# Minibinder variants against bacterial ribosomal protein bL21

Target, large ribosomal subunit protein bL21: MYAIIETGGKQYRVQEGDVLILEKLPAAENDTVVFDRVLAVKQGDDFRIGTPVVEGARVTGHVLGHGRSRKIIVFKYRPKVNYRRKRGHRQPFTRVKIDRIEA

Starting minibinder, 94 residues: NRKERKLRFLRKVLKEVRKVKREAKYYYKAGDEEARPSILEKIIKFIKKLWSGKAAEEQIKEVKEKKNTLEEAVTFLNNLELFIEKMIEEVEEQ

Backbone model:
Amino acid sequence: MYAIIETGGKQYRVQEGDVLILEKLPAAENDTVVFDRVLAVKQGDDFRIGTPVVEGARVTGHVLGHGRSRKIIVFKYRPKVNYRRKRGHRQPFTRVKIDRIEA
Amino acid sequence: NRKERKLRFLRKVLKEVRKVKREAKYYYKAGDEEARPSILEKIIKFIKKLWSGKAAEEQIKEVKEKKNTLEEAVTFLNNLELFIEKMIEEVEEQ
């Protein structure tokens, strides 16, 4: 069983037990996160497609923690370290474990 | 070989879904709601290709019972397109 959810303008295929890397959420470690924009659900050979969402479906998880991604820069001979505004910016993220898919 | 056959099938359906989505968007923008039954028939064909048995019947019933405007048909086709794209990714990962 998996679901396709939409959060932060992006779509994710999720199963129970998956860990998602999302844009940072305003939530503390171990907080519950509910994803109510479920676009599709697949159960074995069956699936449902939403218009726009699958009614009665929700995906629940909890925050594992937060961090910032490391920006990997391919150095030829251009020193990227001096372009610090957005080029050196590490994107904040939240790790969420998917606990339950209800459909 | 089985993987390749499944991918070929899914990619063919995806191409057809995209074509019908463009058609439905065209009629929606034109305000041509008389095209709705034609678009609905094509959606039902996709459901029958992708679902089997009782699940197909339930999805078809839901599509027919909702007051499916062309806007709702475009939304369904958008979500179906996304779902097929994710199925292709899943098969490619196997």

The site lay mostly on the target's strands, where Tyr2, Ile4, Ala40, Phe47 and Ile49 offered a nonpolar surface alongside the charged Arg13 and Lys42. It continued through Gly50 into a loop carrying Thr51 and Pro52. The binder met it mainly through helix 4.

All structures and binding changes described here were predicted by computation, not observed in experiments. Each design was made from the current lead, the best variant up to that point, and compared with it.

## 1. L80Y

L80Y was predicted to preserve the affinity of the starting design. On binder helix 4, both leucine and tyrosine rested against target Ile49, so the larger ring apparently fitted without adding anything useful. Leu80 was kept.

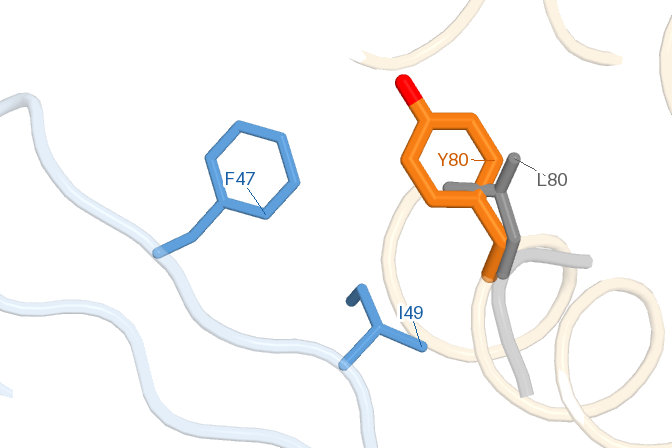
L80Y beside target Phe47 and Ile49, with the old side chain gray, the new one orange and target residues blue. In every panel, a dashed line is a polar contact in that particular model; the text goes by what most predictions agree on, which may be fewer bonds.

## 2. N79F/F83M

The N79F/F83M variant was modelled to bind far less tightly than the current lead. On binder helix 4, Asn79 had hydrogen-bonded to the backbone of target Gly50 and Pro52, while binder Phe83 had covered the nonpolar strand surface. The variant could not be placed reliably, and neither mutation could be blamed alone.

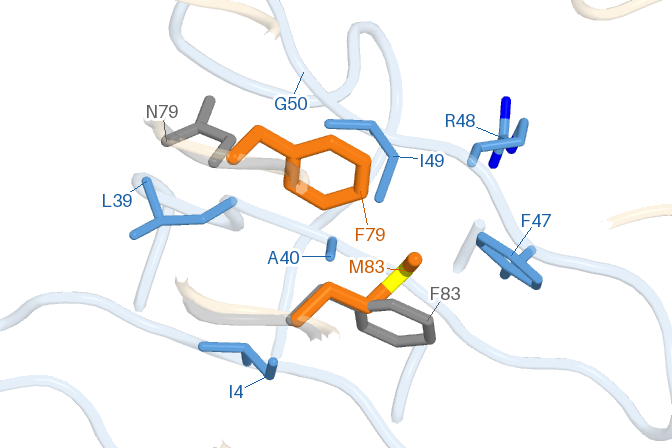
N79F/F83M laid onto the earlier design's pose, near target Ile4, Ala40, Phe47, Ile49 and Gly50.

## 3. L50I

Here L50I kept predicted binding steady. Leu50, on binder helix 2, only grazed target Phe47, and isoleucine made no lasting contact, so there was probably little to lose. The mutation was not carried forward.

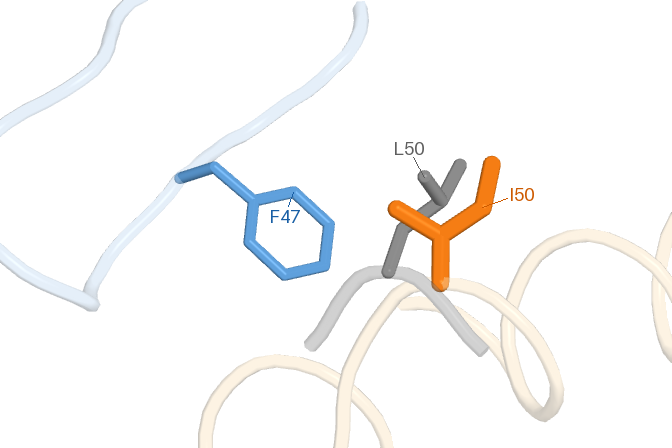
L50I next to target Phe47.

## 4. K66N/K86D

K66N/K86D was predicted to reduce affinity and was dropped. Lys66, in a binder loop, had hydrogen-bonded to target Thr51, and Lys86 on helix 4 had leaned on target Ile4. No dependable binding geometry emerged, leaving each mutation's part unresolved.

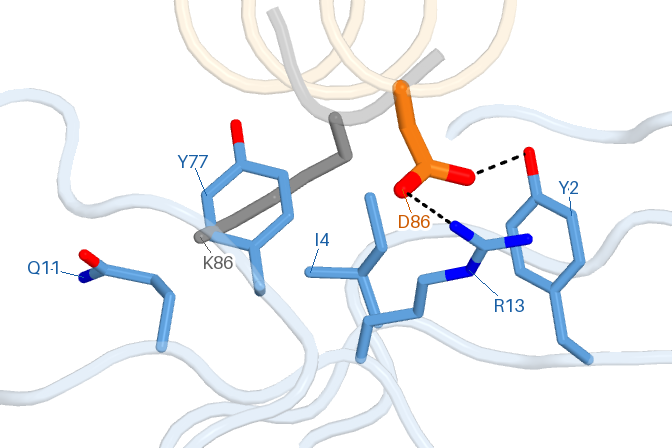
K86D among target Tyr2, Ile4, Gln11 and Arg13.

## 5. L80I

The L80I variant was expected to bind about as tightly as the current lead. Isoleucine kept the contact with target Ile49, and binder Ala55 picked up target Phe47 without evident benefit. Position 80 seemed to accept several hydrophobic shapes, and leucine stayed.

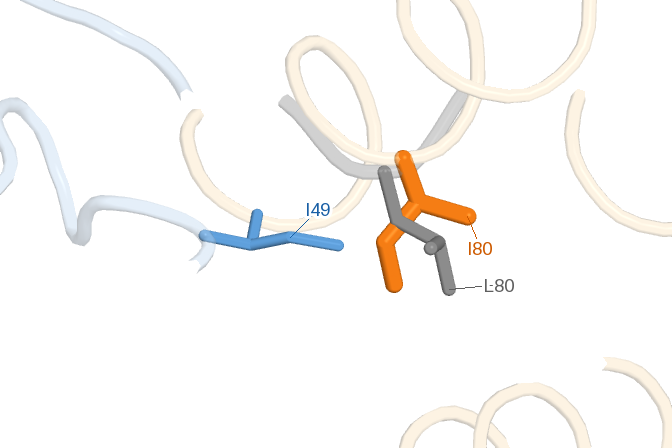
L80I beside target Ile49.

## 6. N79Y

Here N79Y lowered computed binding sharply, and the variant's position on the target became uncertain. Binder Asn79 had used its compact amide to bond with the backbone of target Gly50 and Pro52. A bulky ring probably could not reproduce that geometry, even with a hydroxyl at its tip.

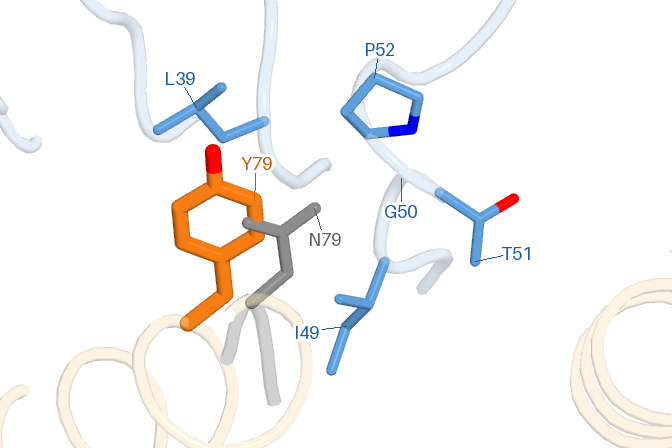
N79Y near target Leu39, Ile49, Gly50, Thr51 and Pro52.

## 7. K86A

K86A was predicted to enhance affinity greatly, and this design became the current lead. Binder Lys86 had lain against target Ile4, whereas alanine met target Tyr2 and Arg13. Binder Ala55 and Gln59 also gained contact with target Phe47. Removing a long, positive side chain near target Arg13 may have relieved crowding and charge repulsion.

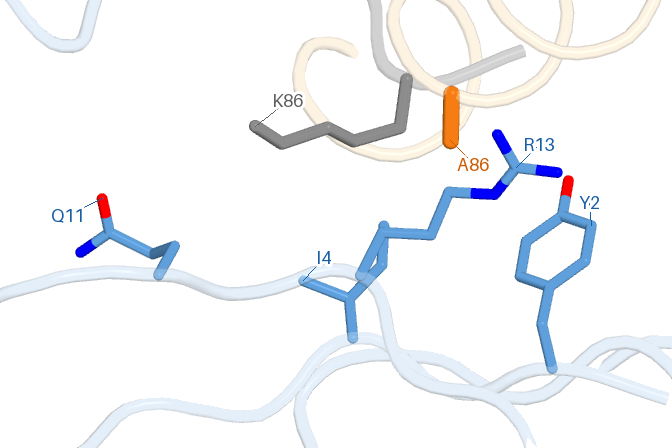
K86A with target Tyr2, Ile4, Gln11 and Arg13.

## 8. E90W

The E90W variant was modelled to bind far less tightly than the current lead, in which Glu90 on helix 4 formed a salt bridge with target Lys42. Tryptophan lay against target Tyr2 instead. Binder Leu50, Trp51 and Met87 gained contacts, but Ala55 and Gln59 lost theirs with target Phe47, and Gln59 lost a hydrogen bond to the target Ile49 backbone. The gains apparently could not make up for the charge pair and these other losses.

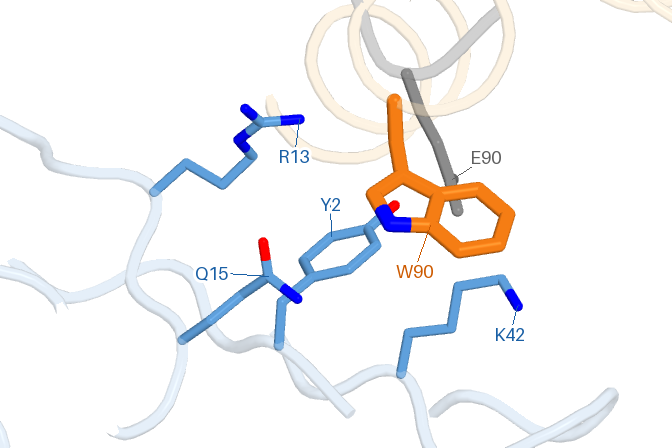
E90W near target Tyr2, Arg13, Gln15 and Lys42.

## 9. I47L/N79L

Here I47L/N79L lowered predicted binding by a large margin. Position 47, on binder helix 2, lost only a faint contact with target Phe47. Binder Leu79 touched target Leu39 and Ile49 but could not make asparagine's hydrogen bonds, and packing around target Phe47 and Ile49 shifted. Together with N79Y, this suggested that losing Asn79 was the main cost, although I47L was not tested alone.

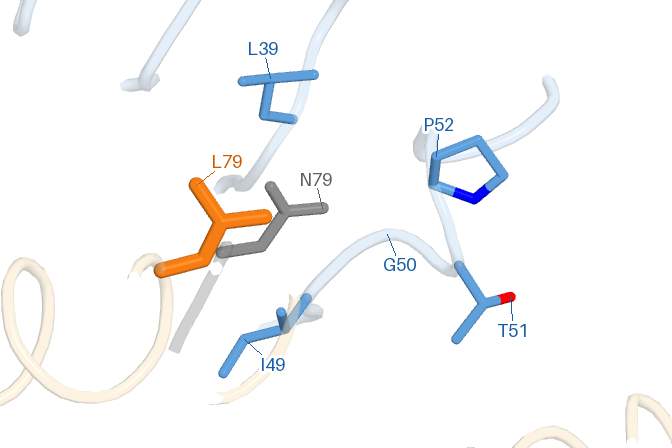
N79L among target Leu39, Ile49, Gly50, Thr51 and Pro52.

## 10. W51L

W51L was predicted to enhance affinity and joined K86A in the current lead. In a binder loop, Trp51 had spanned target Phe47 and Ile49, while leucine sat against target Asp46 and Phe47. Binder Leu50 took over from Ala55 and Gln59 on target Phe47, binder Gln59 settled against target Ile49, and binder Lys66 formed a salt bridge with target Glu55. The smaller side chain may have let its neighbours fit more closely.

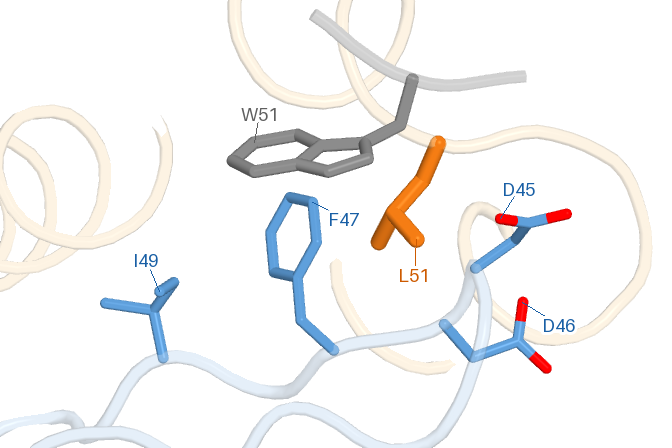
W51L beside target Asp45, Asp46, Phe47 and Ile49.

## 11. A86W

The A86W variant was expected to bind less tightly than the current lead. Binder Ala86 had touched target Tyr2, whereas tryptophan reached target Ile4, Tyr12 and Arg13, with a backbone hydrogen bond to the last. Despite the wider contact, the bulky ring may have kept helix 4 from seating as well. Alanine stayed.

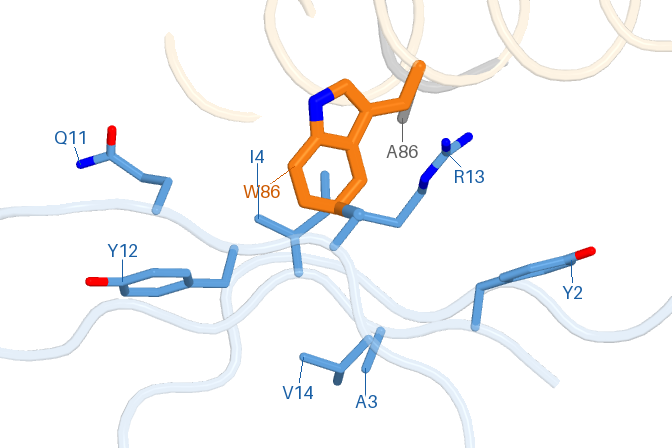
A86W among target Tyr2, Ile4, Gln11, Tyr12 and Arg13.

## 12. S38A

Here S38A left computed binding about the same. Neither side chain at this position on binder helix 2 made persistent contact with the target, which probably explained the indifference. Serine was retained.

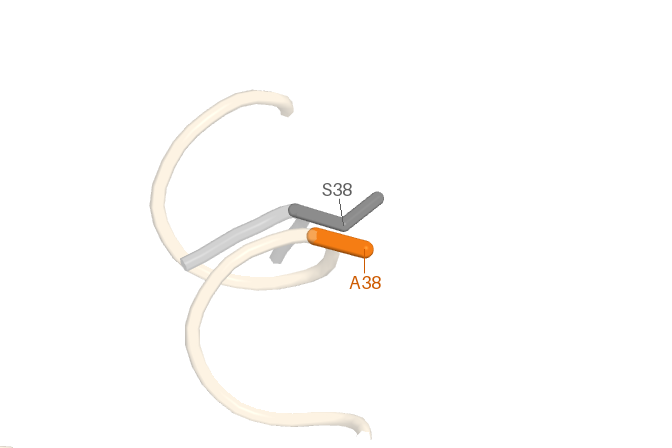
S38A, with no target residue close enough to be drawn.

## 13. E90W/E93A

E90W/E93A was predicted to reduce affinity. On binder helix 4, Glu90 had hydrogen-bonded to target Tyr2 and paired with target Lys42, and Glu93 had paired with target Arg13. Binder Trp90 merely brushed that arginine and Ala93 made no stable contact, although Ala86 now touched it. Losing the salt bridges was the likely cost, but the share due to E93A remained unknown.

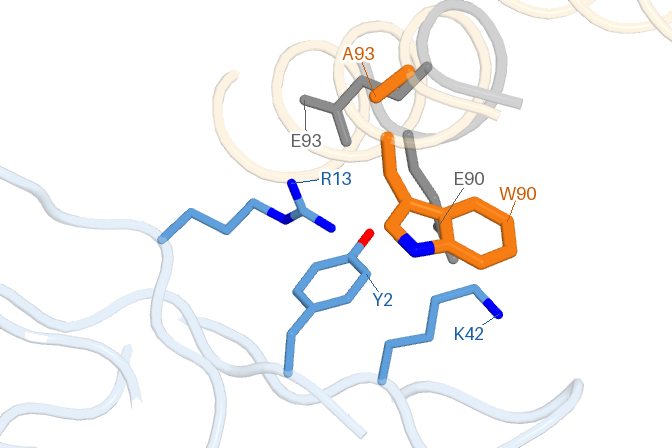
E90W/E93A with target Tyr2, Arg13 and Lys42.

## 14. L50V

The L50V variant was modelled to bind less tightly than the current lead. Valine still touched target Phe47, but binder Met87 lost contact with target Lys42, and binder Glu90 lost its hydrogen bond to target Tyr2. The shorter side chain may have reached the ring only by shifting the binder.

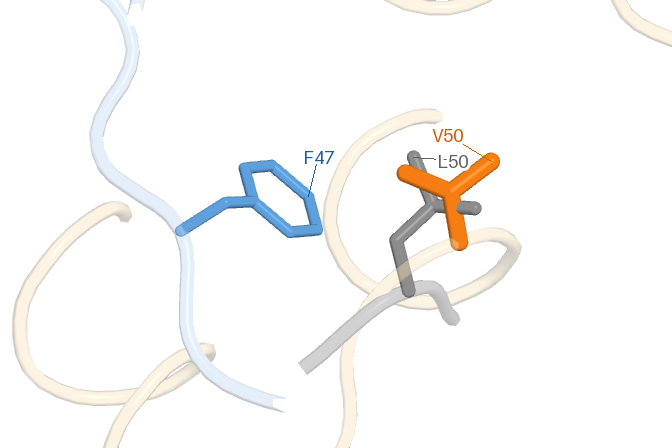
L50V beside target Phe47.

## 15. L50M

Here L50M kept predicted binding steady. Methionine, long and nonpolar, maintained the contact with target Phe47. A new salt bridge between binder Glu62 and target Arg48 brought no clear advantage, and Leu50 stayed.

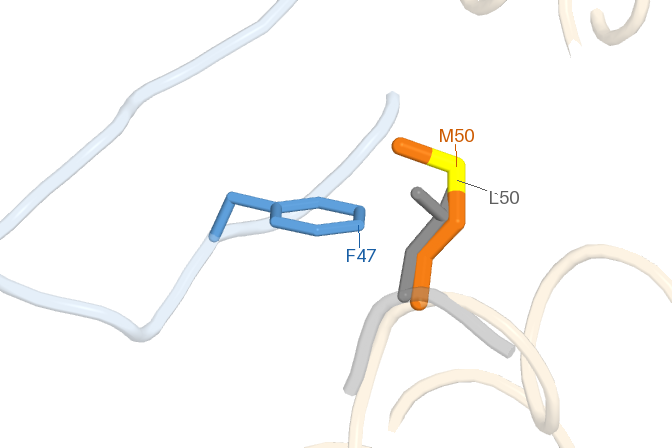
L50M next to target Phe47.

## 16. F83M/M87Q

F83M/M87Q was predicted to enhance affinity, and both mutations were carried forward. Binder Met83 kept phenylalanine's contacts with target Tyr2, Ile4, Ala40, Lys42, Phe47 and Ile49, and added Val41. One helical turn away, Gln87 lay against target Lys42 as methionine had. Binder Leu80 gained target Phe47, and binder Leu82 gained target Ile4.

Flexible methionine may have followed the surface better, and polar glutamine may have suited the nearby lysine, but neither effect was isolated. The result also pointed to N79F as the likelier problem in design 2.

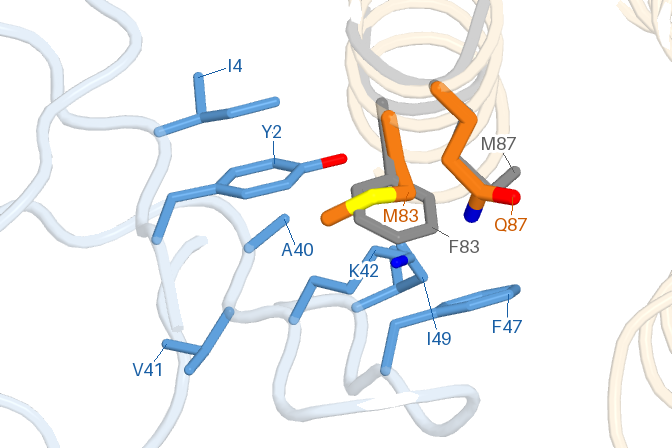
F83M/M87Q with target Tyr2, Ile4, Ala40, Val41, Lys42, Phe47 and Ile49.

## 17. M83K/A86M

The M83K/A86M variant was expected to bind far less tightly than the current lead, and it yielded no trustworthy arrangement on the target. Binder Met83 had covered the nonpolar patch, with Ala86 against target Tyr2. Burying a charge at 83 and adding bulk at 86 were both plausible penalties, but they could not be separated.

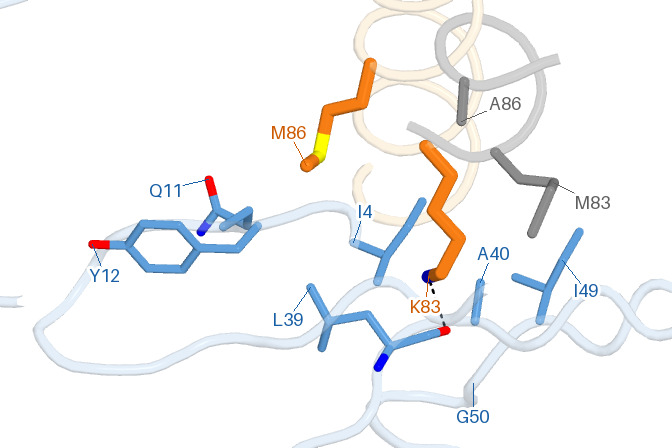
M83K/A86M near target Ile4, Gln11, Leu39, Ala40 and Ile49.

## The best design and what the target wants

The best design came from step 16 and carried W51L/F83M/K86A/M87Q. It was predicted to bind far more tightly than the starting design, with a confidently modelled interface.

Final sequence: NRKERKLRFLRKVLKEVRKVKREAKYYYKAGDEEARPSILEKIIKFIKKLLSGKAAEEQIKEVKEKKNTLEEAVTFLNNLELMIEAQIEEVEEQ

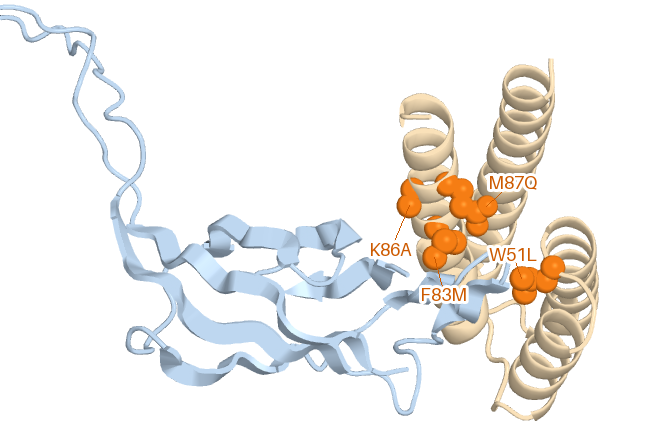
The whole final complex, with the target pale blue, the binder pale orange and the side chains that differ from the start as orange spheres.

The predictions favored a hydrophobic centre with polar anchors on either side. At the centre, binder position 83 suited a sizeable nonpolar residue, best as methionine paired with Gln87. Position 80 accepted leucine, isoleucine or tyrosine against target Ile49. Around target Phe47, leucine was preferred to tryptophan at binder 51, and leucine or methionine to valine at binder 50. Position 86 did best with a small alanine.

The favored anchors were binder Asn79, bonded to the backbone of target Gly50 and Pro52, and the acidic binder Glu90 and Glu93, facing target Lys42 and Arg13. The evidence was firmer for Glu90, since Glu93 was never changed alone. The predictions argued against aromatic or hydrophobic replacements at 79, long or bulky residues at 86, tryptophan at 90 and, less certainly, a positive charge at 83.